Nanobody mutations against a DUF551 domain-containing protein

What is the target? It is a DUF551 domain-containing protein from Acinetobacter, and the chain studied may be only one domain of it. The binder is a nanobody, a single antibody domain that reaches its target mainly through three loops, CDR1, CDR2 and CDR3. Residues are numbered sequentially along each chain.

Target sequence: MAEWISVKDELPNSDDPVLIKTSRNKIYSAYLDLEHVYEDDSVWKRTWLSNLNSAEIANYLDECEEIIQWSSMPK

Starting nanobody: EVQLLESGGGLVQPGGSLRLSCAASGRSISNQPMAWFRQAPGKERELVSEIINRRRIKYADSVKGRFTISRDNSKNTLYLQMNSLKPEDTAVYYCNALRMTIDKIYDYWGQGTLVTVSS

Computed backbone of the complex, before any changes:
């Protein structure tokens, strides 16, 4: 059963393909990339990238639009 | 809650090898950032190695080439293979795991396992 999980509750495993849903109900096939920022181990960058071309999902979003949920890929 | 349990520490001669294990229980943290830290007597805890995902692994300069971090997601277990051990590697080794949401980071630590490198 595919359930939508809030990004405020849990993030998917880094690099695993998932579906994401935005605050405007748009759905993308994406993965999460995690990395340290500025060589400061306490600061993390969370970037959603398209499974199709590795472009940042943010490039497709409106200014106030946010990624709010994710789900495991359907089989 | 996540619980972390380290094992595999012990006494070893210089040049020897040990393999540390960190078994995670409770919530799954597969492919979340995990790390090994160590603390020698009288010193601050320091990062030994970190695995963020399949592509990003980090080692402290003092252990590069000698230590290898790995993980078995099916067993929810993190490993540290320590080769060519030196007396300066003597420390309590701690397993660390992070669980992230978009807004927060949750930090989990094990109890530690003692590694002593002595002739």
């Amino acid at each position: 059963m595919a359930e939508w999980i809030s990004v405020k509750d849990e993030l998917p495993n880094s690099d695993d393909p998932v579906l994401i849903k935005t605050s405007r109900n748009k759905i993308y096939s994406a993965y999460l990339d995690l990395e340290h920022v500025y060589e400061d181990d306490s600061v993390w960058k969370r970037t959603w990238l398209s499974n199709l071309n590795s472009a940042e999902i943010a490039n497709y979003l409106d200014e106030c639009e946010e990624i709010i949920q994710w789900s495991s890929m359907p089989k | 809650e996540v619980q972390l349990l380290e094992s595999g520490g012990g006494l070893v001669q210089p040049g020897g090898s040990l393999r540390l294990s960190c078994a995670a229980s409770g919530r799954s943290i597969s492919n979340q950032p995990m790390a090994w830290f160590r603390q020698a007597p009288g010193k601050e805890r320091e990062l030994v190695s970190e695995i963020i995902n399949r592509r990003r692994i980090k080692y402290a300069d003092s252990v590069k080439g000698r230590f290898t971090i790995s993980r078995d997601n099916s067993k929810n277990t993190l490993y540290l293979q320590m080769n060519s051990l030196k007396p300066e590697d003597t420390a309590v080794y701690y397993c660390n795991a992070l669980r992230m949401t978009i807004d927060k980071i949750y930090d989990y630590w094990g109890q530690g396992t003692l590694v002593t490198v002595s002739s």

What does the site look like? Part of it is a loop of the target running from V7 to D15, with K8 as its one basic residue and D9, E10 and D15 as acidic ones. Beside it lie strand residues D33, L34, H36, W44, R46 and W70. So the binder faces a greasy patch, centered on L34 and W44, with charged and polar groups around it. In the starting design, CDR3 lines up along the V7 to L11 stretch, while CDR1 and CDR2 cover N13 to D15 and the strands. The structures and rankings described here are a prediction model's opinion of the interface, and nothing has been measured at the bench.

1. What happens when CDR3 trades a flexible side chain for an aromatic one and flips a charge nearby? The variant is M100->F/K104->E. The binder's M100 lies against the target's L34 and W44 and pairs backbone to backbone with L11, while K104 only grazes R46. The variant ranks better and becomes the working design. F100 keeps the L11 pairing and now also touches the side of L11 and R46, and E104 gains a backbone hydrogen bond to R46. A larger nonpolar surface at 100 probably helps, though the two mutations are not separated here.

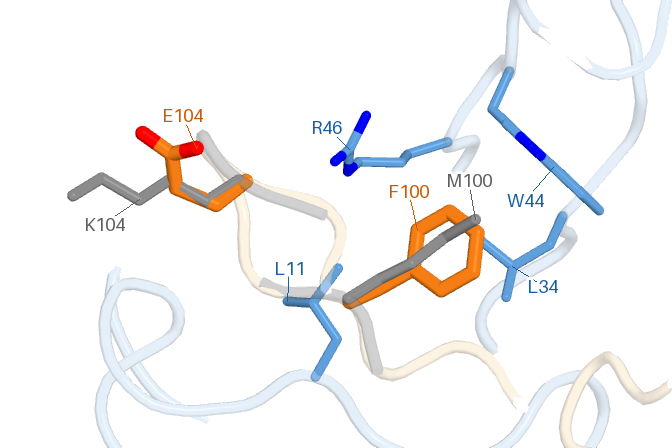
M100->F/K104->E near the target's L11, L34, W44 and R46, with the old side chains gray, the new ones orange and the target's residues blue. These views use one predicted model apiece and draw its polar contacts as dashes; the text follows the consensus of the predictions, so the two can differ.

2. Does one methylene group matter at the far end of CDR3? The mutation is I102->V. The binder's I102 sits against V7 and K8 of the target and shares a backbone-to-backbone hydrogen bond with V7. The calculation sees practically no difference, so the working design keeps I102. V102 makes the same contacts, which suggests that either branched nonpolar side chain is large enough for this spot.

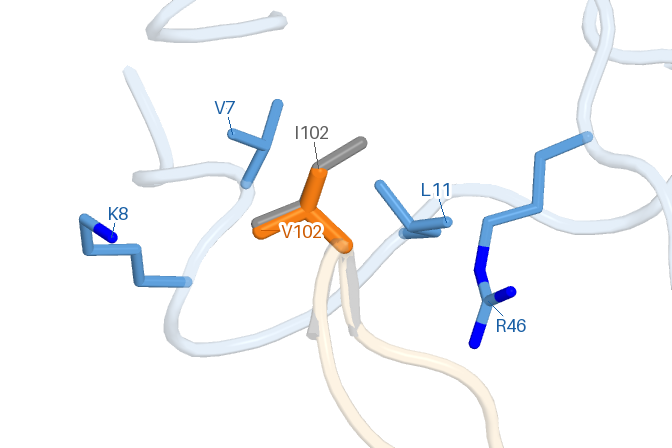
I102->V beside the target's V7, K8, L11 and R46.

3. Can the new aromatic at 100 carry a hydroxyl? This variant joins S28->T in CDR1, where S28 just brushes N13, with F100->Y in CDR3, where F100 covers L11, L34, W44 and R46. It is strongly disfavored by the calculation, and the working design stands. The model no longer settles on a trustworthy placement for the binder, so there are no new contacts to read. A polar hydroxyl may sit poorly in a greasy pocket, but with two mutations made at once the cause stays open.

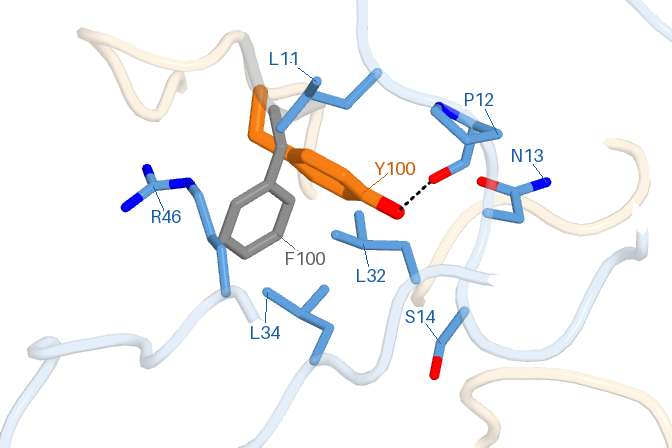
F100->Y near the target's L11, P12, N13, S14, L32, L34 and R46.

4. How does the interface take four mutations spread over all three loops? The variant is S30->T/I52->E/R56->H/D103->Q. In the working design, S30 gives a backbone hydrogen bond to N13, I52 rests on L34 and W44, R56 forms salt bridges with D33 and E35, and D103 makes slight contact with K8 and R46. The variant ranks far worse and is dropped. Again no reliable placement emerges. Putting a charged glutamate where I52 met two nonpolar residues is a plausible reason, although the other three changes cannot be cleared.

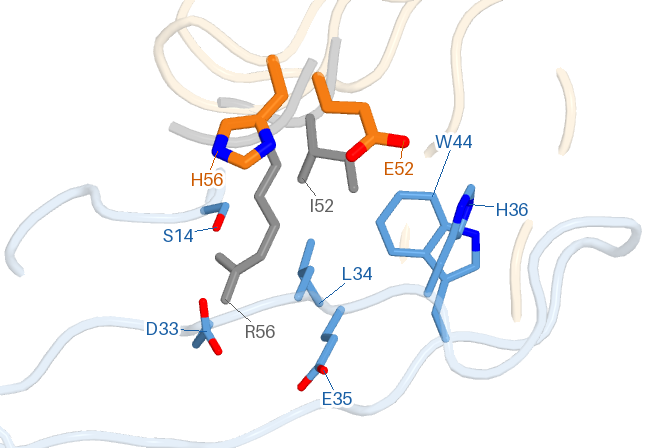
I52->E and R56->H near the target's S14, D33, L34, E35, H36 and W44.

5. What if the CDR1 and CDR2 changes keep or add positive charge instead? The variant is S30->R/P33->V/R56->K/I102->V. The starting contacts are S30's backbone bond to N13, P33 against L34 and W44, R56's salt bridges to D33 and E35, and I102 on V7 and K8. This set is expected to enhance affinity, and it is carried forward. R30 keeps the backbone bond and adds a salt bridge with D16. K56 holds D33 and bonds to the backbone of L34, V33 keeps only W44, and V102 matches I102. Some contacts elsewhere are lost, including R55's salt bridge with D33. Basic side chains facing acidic ones may account for the gain, but no single mutation can claim it.

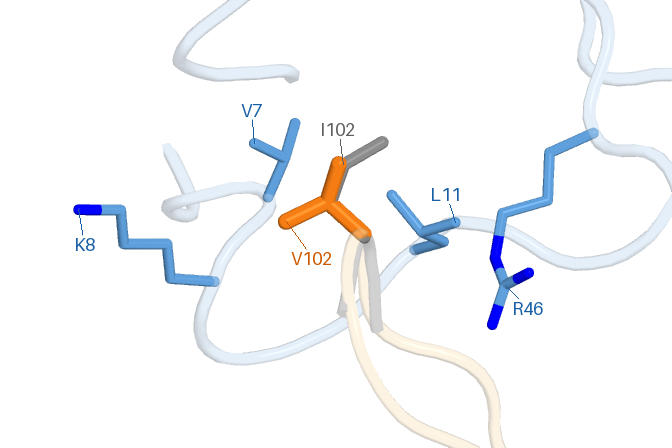
I102->V, one of the four mutations, beside the target's V7, K8, L11 and R46.

6. Is the glutamate at 50 needed, or would a nonpolar side chain do as well? The mutation is E50->M in CDR2. E50 hydrogen-bonds to the target's H36 and also lies against H36 and W44. The variant ranks worse, and E50 stays. M50 still touches W44 but has lost H36 altogether. The likely reason is that methionine cannot replace glutamate's polar, charged partnership with the histidine.

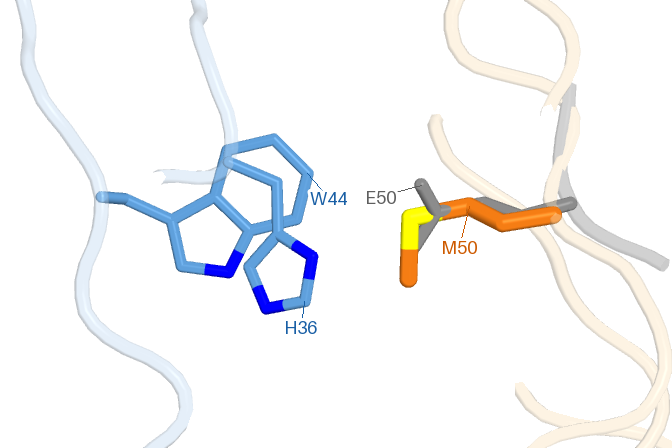
E50->M near the target's H36 and W44.

7. Can a residue that hardly meets the target still matter? The mutation is Q32->S in CDR1, where Q32 only skims N13. The variant ranks far better, a large predicted gain from a single change, and becomes the working design. S32 itself has no lasting contact with the target. The differences appear next door: N31 now reaches E10 and P12 and bonds to the backbone of N13, giving up its bonds to S14 and D16, while R30 loses its salt bridge with D16. Perhaps the smaller side chain lets CDR1 settle differently, but that is only an inference.

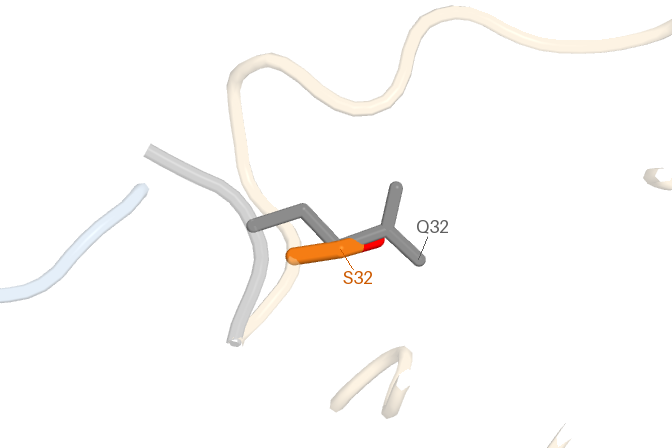
Q32->S, with the old binder laid onto the new pose and no target residue close enough to be drawn.

8. What comes of trimming a CDR2 side chain while changing two residues away from the target? The variant is M34->L/N53->S/D107->S. N53 bonds to the backbone of S14 and to D15, whereas M34 and D107 have no steady contact with the target. The calculation favors this variant, and it is carried forward. S53 keeps its bond to D15 and lies against S14 and D15. L34 and S107 still touch nothing on the target, and R30 drops its backbone bond to N13. The contacts do not explain the gain, and it belongs to the three mutations jointly.

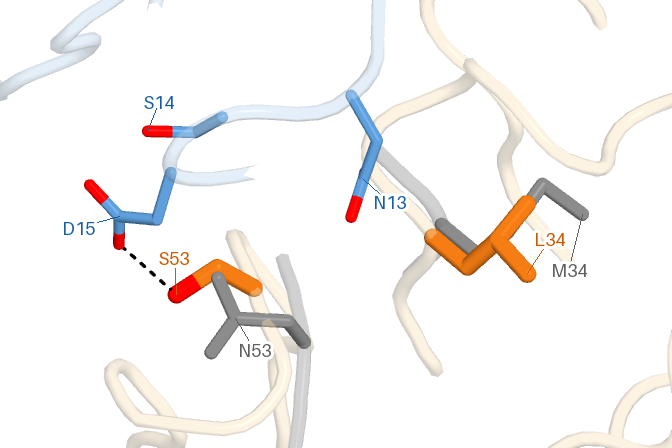
N53->S and M34->L near the target's N13, S14 and D15.

9. What do the polar side chains at 31 and 56 contribute? The variant is N31->A/K56->M. N31 touches E10 and P12 and bonds to the backbone of N13. K56 forms salt bridges with D15 and D33 and hydrogen bonds to S14 and to the backbone of L34. The variant is expected to reduce affinity severely, so the working design is unchanged. A31 keeps only E10, and M56 has no steady contact at all. Losing a positive charge opposite two aspartates probably costs a good deal, though the share owed to each mutation is unknown.

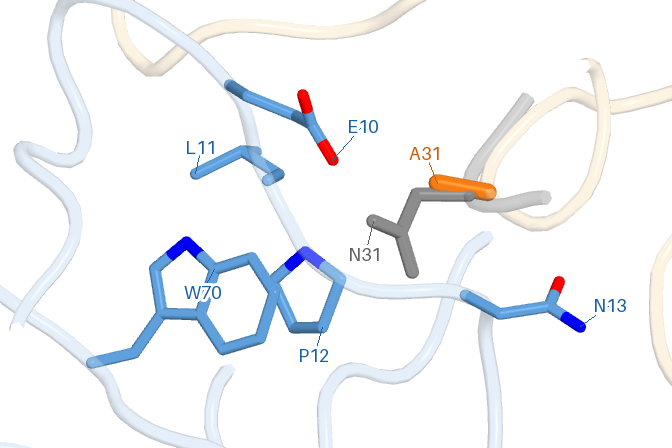
N31->A near the target's E10, L11, P12, N13 and W70.

10. Would a larger, aromatic side chain at 98 make better use of the target's tryptophan? The mutation is L98->F in CDR3, where L98 rests on W44. The variant ranks worse, and leucine remains. F98 still meets W44, so the direct contact does not explain the drop. The one loss listed is elsewhere, in I52's backbone hydrogen bond to N13. The bulkier ring may be pushing its surroundings slightly out of place.

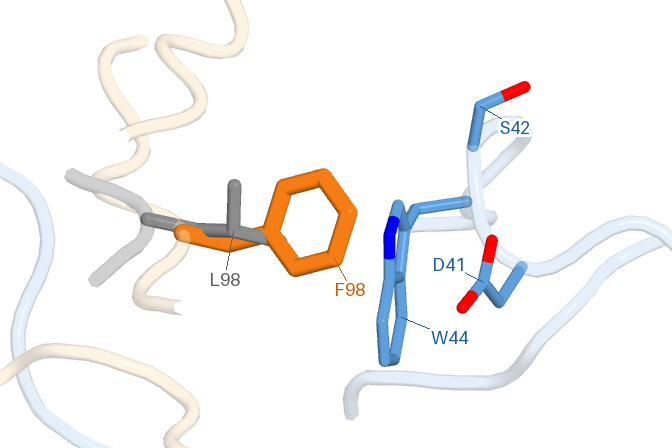
L98->F near the target's D41, S42 and W44.

11. Is it the ring at 100 that counts, or just its greasiness? The mutation is F100->I. F100 pairs with L11 through the backbone and covers L11, L34 and W44. The calculation disfavors the change, and F100 stays. I100 keeps the backbone pairing and its hold on L34 and W44 but no longer covers the side of L11, and I105 lets go of R46. The smaller side chain seems to fill the space less well.

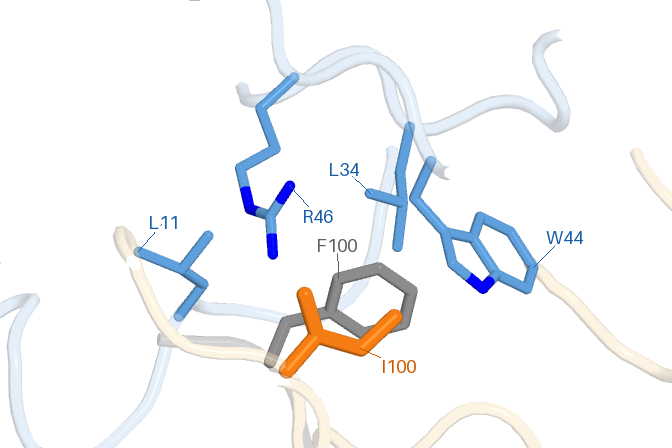
F100->I near the target's L11, L34, W44 and R46.

12. Can tyrosines take over at 53 and 99? The variant is R30->K/S53->Y/R99->Y. R30 only grazes N13, S53 sits on S14 and D15 with a bond to D15, and R99 hydrogen-bonds to the backbone of D9. This one ranks far worse and is set aside. Y53 actually touches more of the target, from N13 to D16, and K30 gains a backbone bond to N13. Y99, however, has no steady contact. Losing arginine's long, charged reach toward D9 is the clearest deficit, though the three mutations are not told apart.

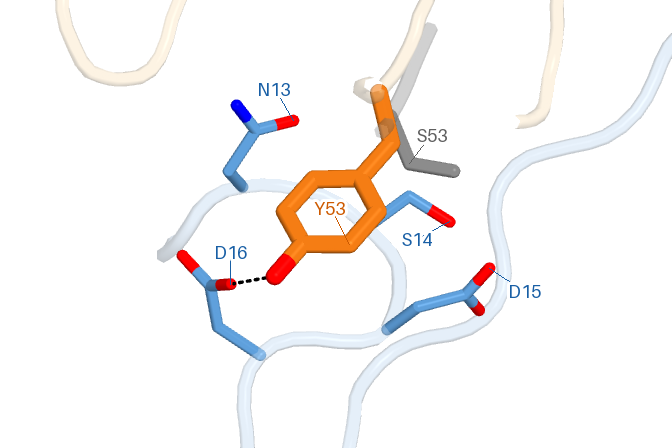
S53->Y near the target's N13, S14, D15 and D16.

13. If isoleucine is one test of position 100, what does leucine say? The mutation is F100->L, and the phenylalanine it replaces covers L11, L34 and W44. The variant ranks worse, and the working design holds. L100 keeps the backbone pairing with L11 and the contacts with L34 and W44 but loses the side of L11, just as isoleucine did. R99 picks up E10, while I105 loses R46. A smaller nonpolar side chain again appears to cover too little.

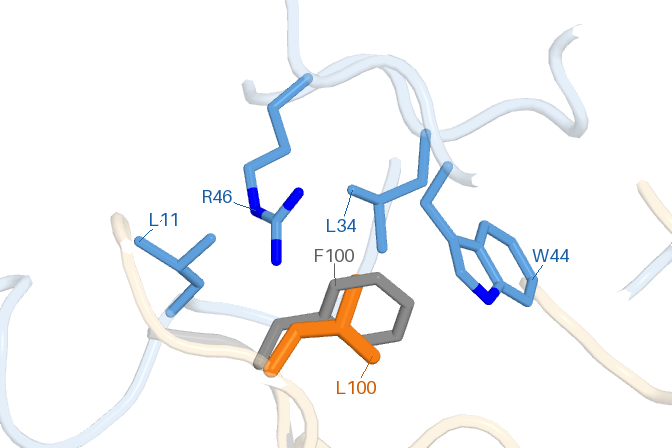
F100->L near the target's L11, L34, W44 and R46.

14. What if acidic residues enter both CDR2 and CDR3? The variant is K56->D/F100->I/V102->D/I105->L. K56 bridges to D15 and D33, F100 covers L11, L34 and W44, V102 sits on V7 and K8, and I105 rests on W44 and R46. The calculation rejects it by a wide margin, and nothing is carried forward. The model cannot place this binder reliably. An aspartate at 56 would face the target's own aspartates, so repulsion is a fair suspicion, but not one this variant can isolate.

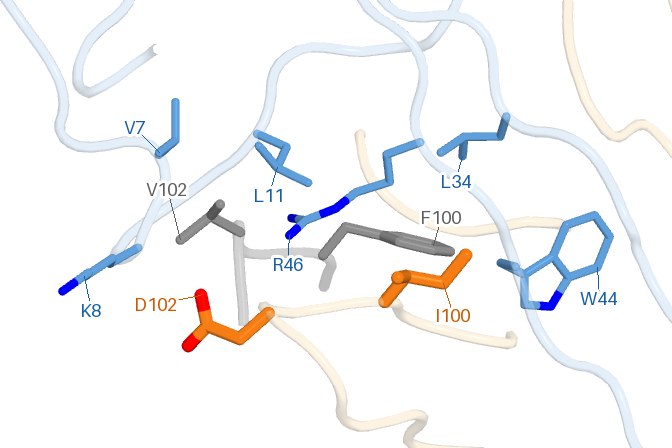
F100->I and V102->D near the target's V7, K8, L11, L34, W44 and R46.

15. Are lysine and arginine interchangeable at 56? The variant is S32->I/K56->R/K58->N. S32 barely meets N13, K56 holds S14, D15, D33 and the backbone of L34, and K58 has no steady contact. The variant ranks worse, and the working design stays. R56 reproduces every contact of K56, while I32 and N58 touch nothing steadily. New salt bridges even appear, from R27 to E10 and from D103 to K8, but V33 loses W44 and I52 loses its backbone bond to N13. The contacts do not show which mutation is responsible.

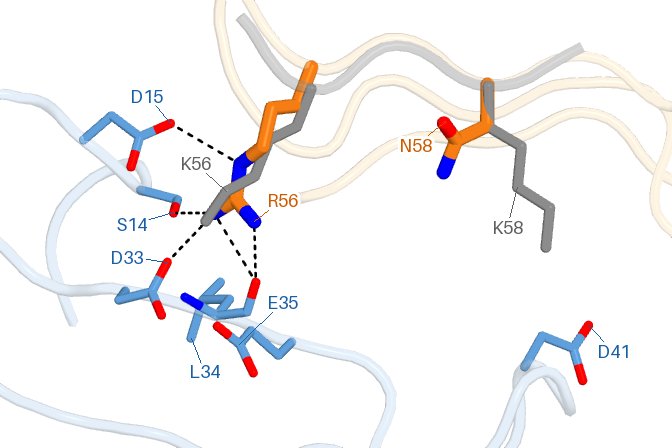
K56->R and K58->N near the target's S14, D15, D33, L34, E35 and D41.

16. How much can CDR3 change along the target's V7 to D9 stretch? The variant is S53->V/R99->H/T101->I/V102->I. S53 bonds to D15, R99 to the backbone of D9, T101 lies on K8 and D9 with a backbone bond to R46, and V102 meets V7 and K8. It falls far behind in the ranking and is discarded. No dependable placement remains. Valine and isoleucine scored alike at 102 in an earlier background, so suspicion leans toward the other three, perhaps the loss of polar side chains, but the contacts cannot settle it.

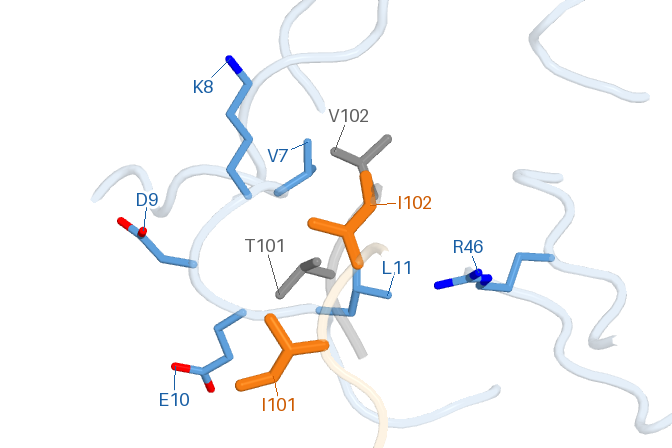
T101->I and V102->I near the target's V7, K8, D9, E10, L11 and R46.

17. Does tyrosine at 100 fare differently when it comes alone? The mutation is F100->Y, replacing the ring that covers L11, L34 and W44. It ranks far worse, and phenylalanine stays. This time the model does place the binder: Y100 keeps the backbone pairing and its contacts with L11 and L34 but loses W44, even as R55 gains a salt bridge with D15. The added hydroxyl is the only chemical difference, so its polarity likely suits this greasy spot badly.

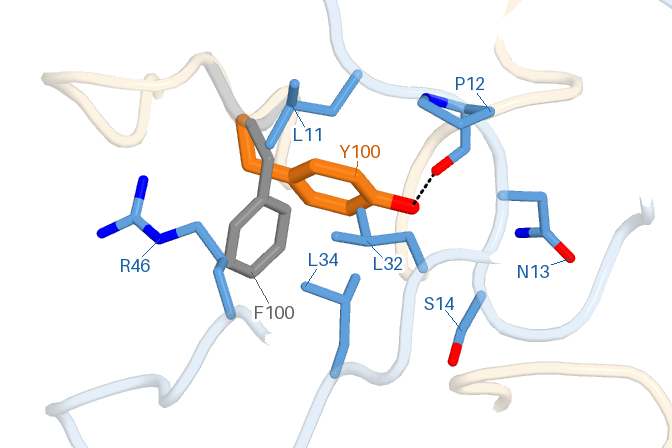
F100->Y near the target's L11, P12, N13, S14, L32, L34 and R46.

Which design is left standing? It is the one that gained M34->L/N53->S/D107->S, on top of M100->F/K104->E, S30->R/P33->V/R56->K/I102->V and Q32->S. It ranks far better than the starting nanobody, and its interface is predicted with confidence.

Final nanobody: EVQLLESGGGLVQPGGSLRLSCAASGRSIRNSVLAWFRQAPGKERELVSEIISRRKIKYADSVKGRFTISRDNSKNTLYLQMNSLKPEDTAVYYCNALRFTVDEIYSYWGQGTLVTVSS

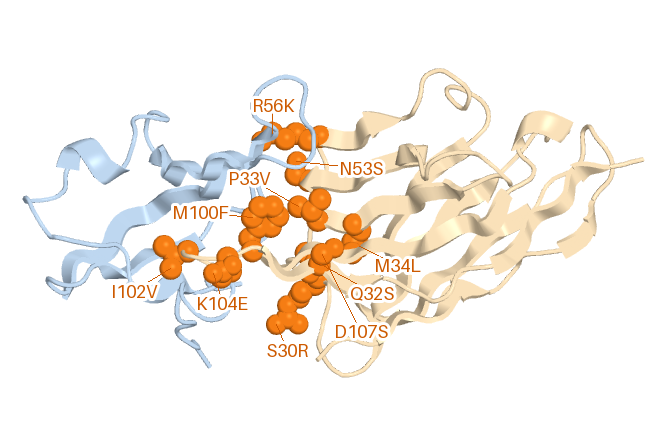
The whole final complex, with the target pale blue, the binder pale orange and the side chains that differ from the start shown as orange spheres.

What does this target want from a binder? The predictions favor a nonpolar center held by polar and charged contacts around it. At 100 they favor phenylalanine: isoleucine and leucine each rank worse alone, and tyrosine far worse, so the position calls for a full-sized ring without a hydroxyl. Leucine is preferred to phenylalanine at 98, against W44. At 102, valine and isoleucine serve equally well, while aspartate appears only in a failed combination. Position 52 also seems to want a nonpolar residue, though glutamate was tried there only in company.

Around that center, glutamate at 50 is worth keeping for H36, as its replacement by methionine shows. Position 56 appears to want a positive charge facing D15 and D33. Lysine is in the best design, and the sets that bring in histidine, methionine or aspartate all rank far worse, though none isolates the position. Arginine at 99, reaching the backbone of D9, and asparagine at 31 look valuable with the same reservation. A small serine at 32 is strongly favored over glutamine, even though it scarcely meets the target. Serine at 53 belongs to the best design, but its own share is unproven.

What should be avoided, then? The predictions advise against polar groups in the pocket around L34 and W44, against acidic side chains facing the target's aspartates, and against assuming that more contact means a better design: tyrosine at 53 touched more of the target in a variant that still ranked far worse.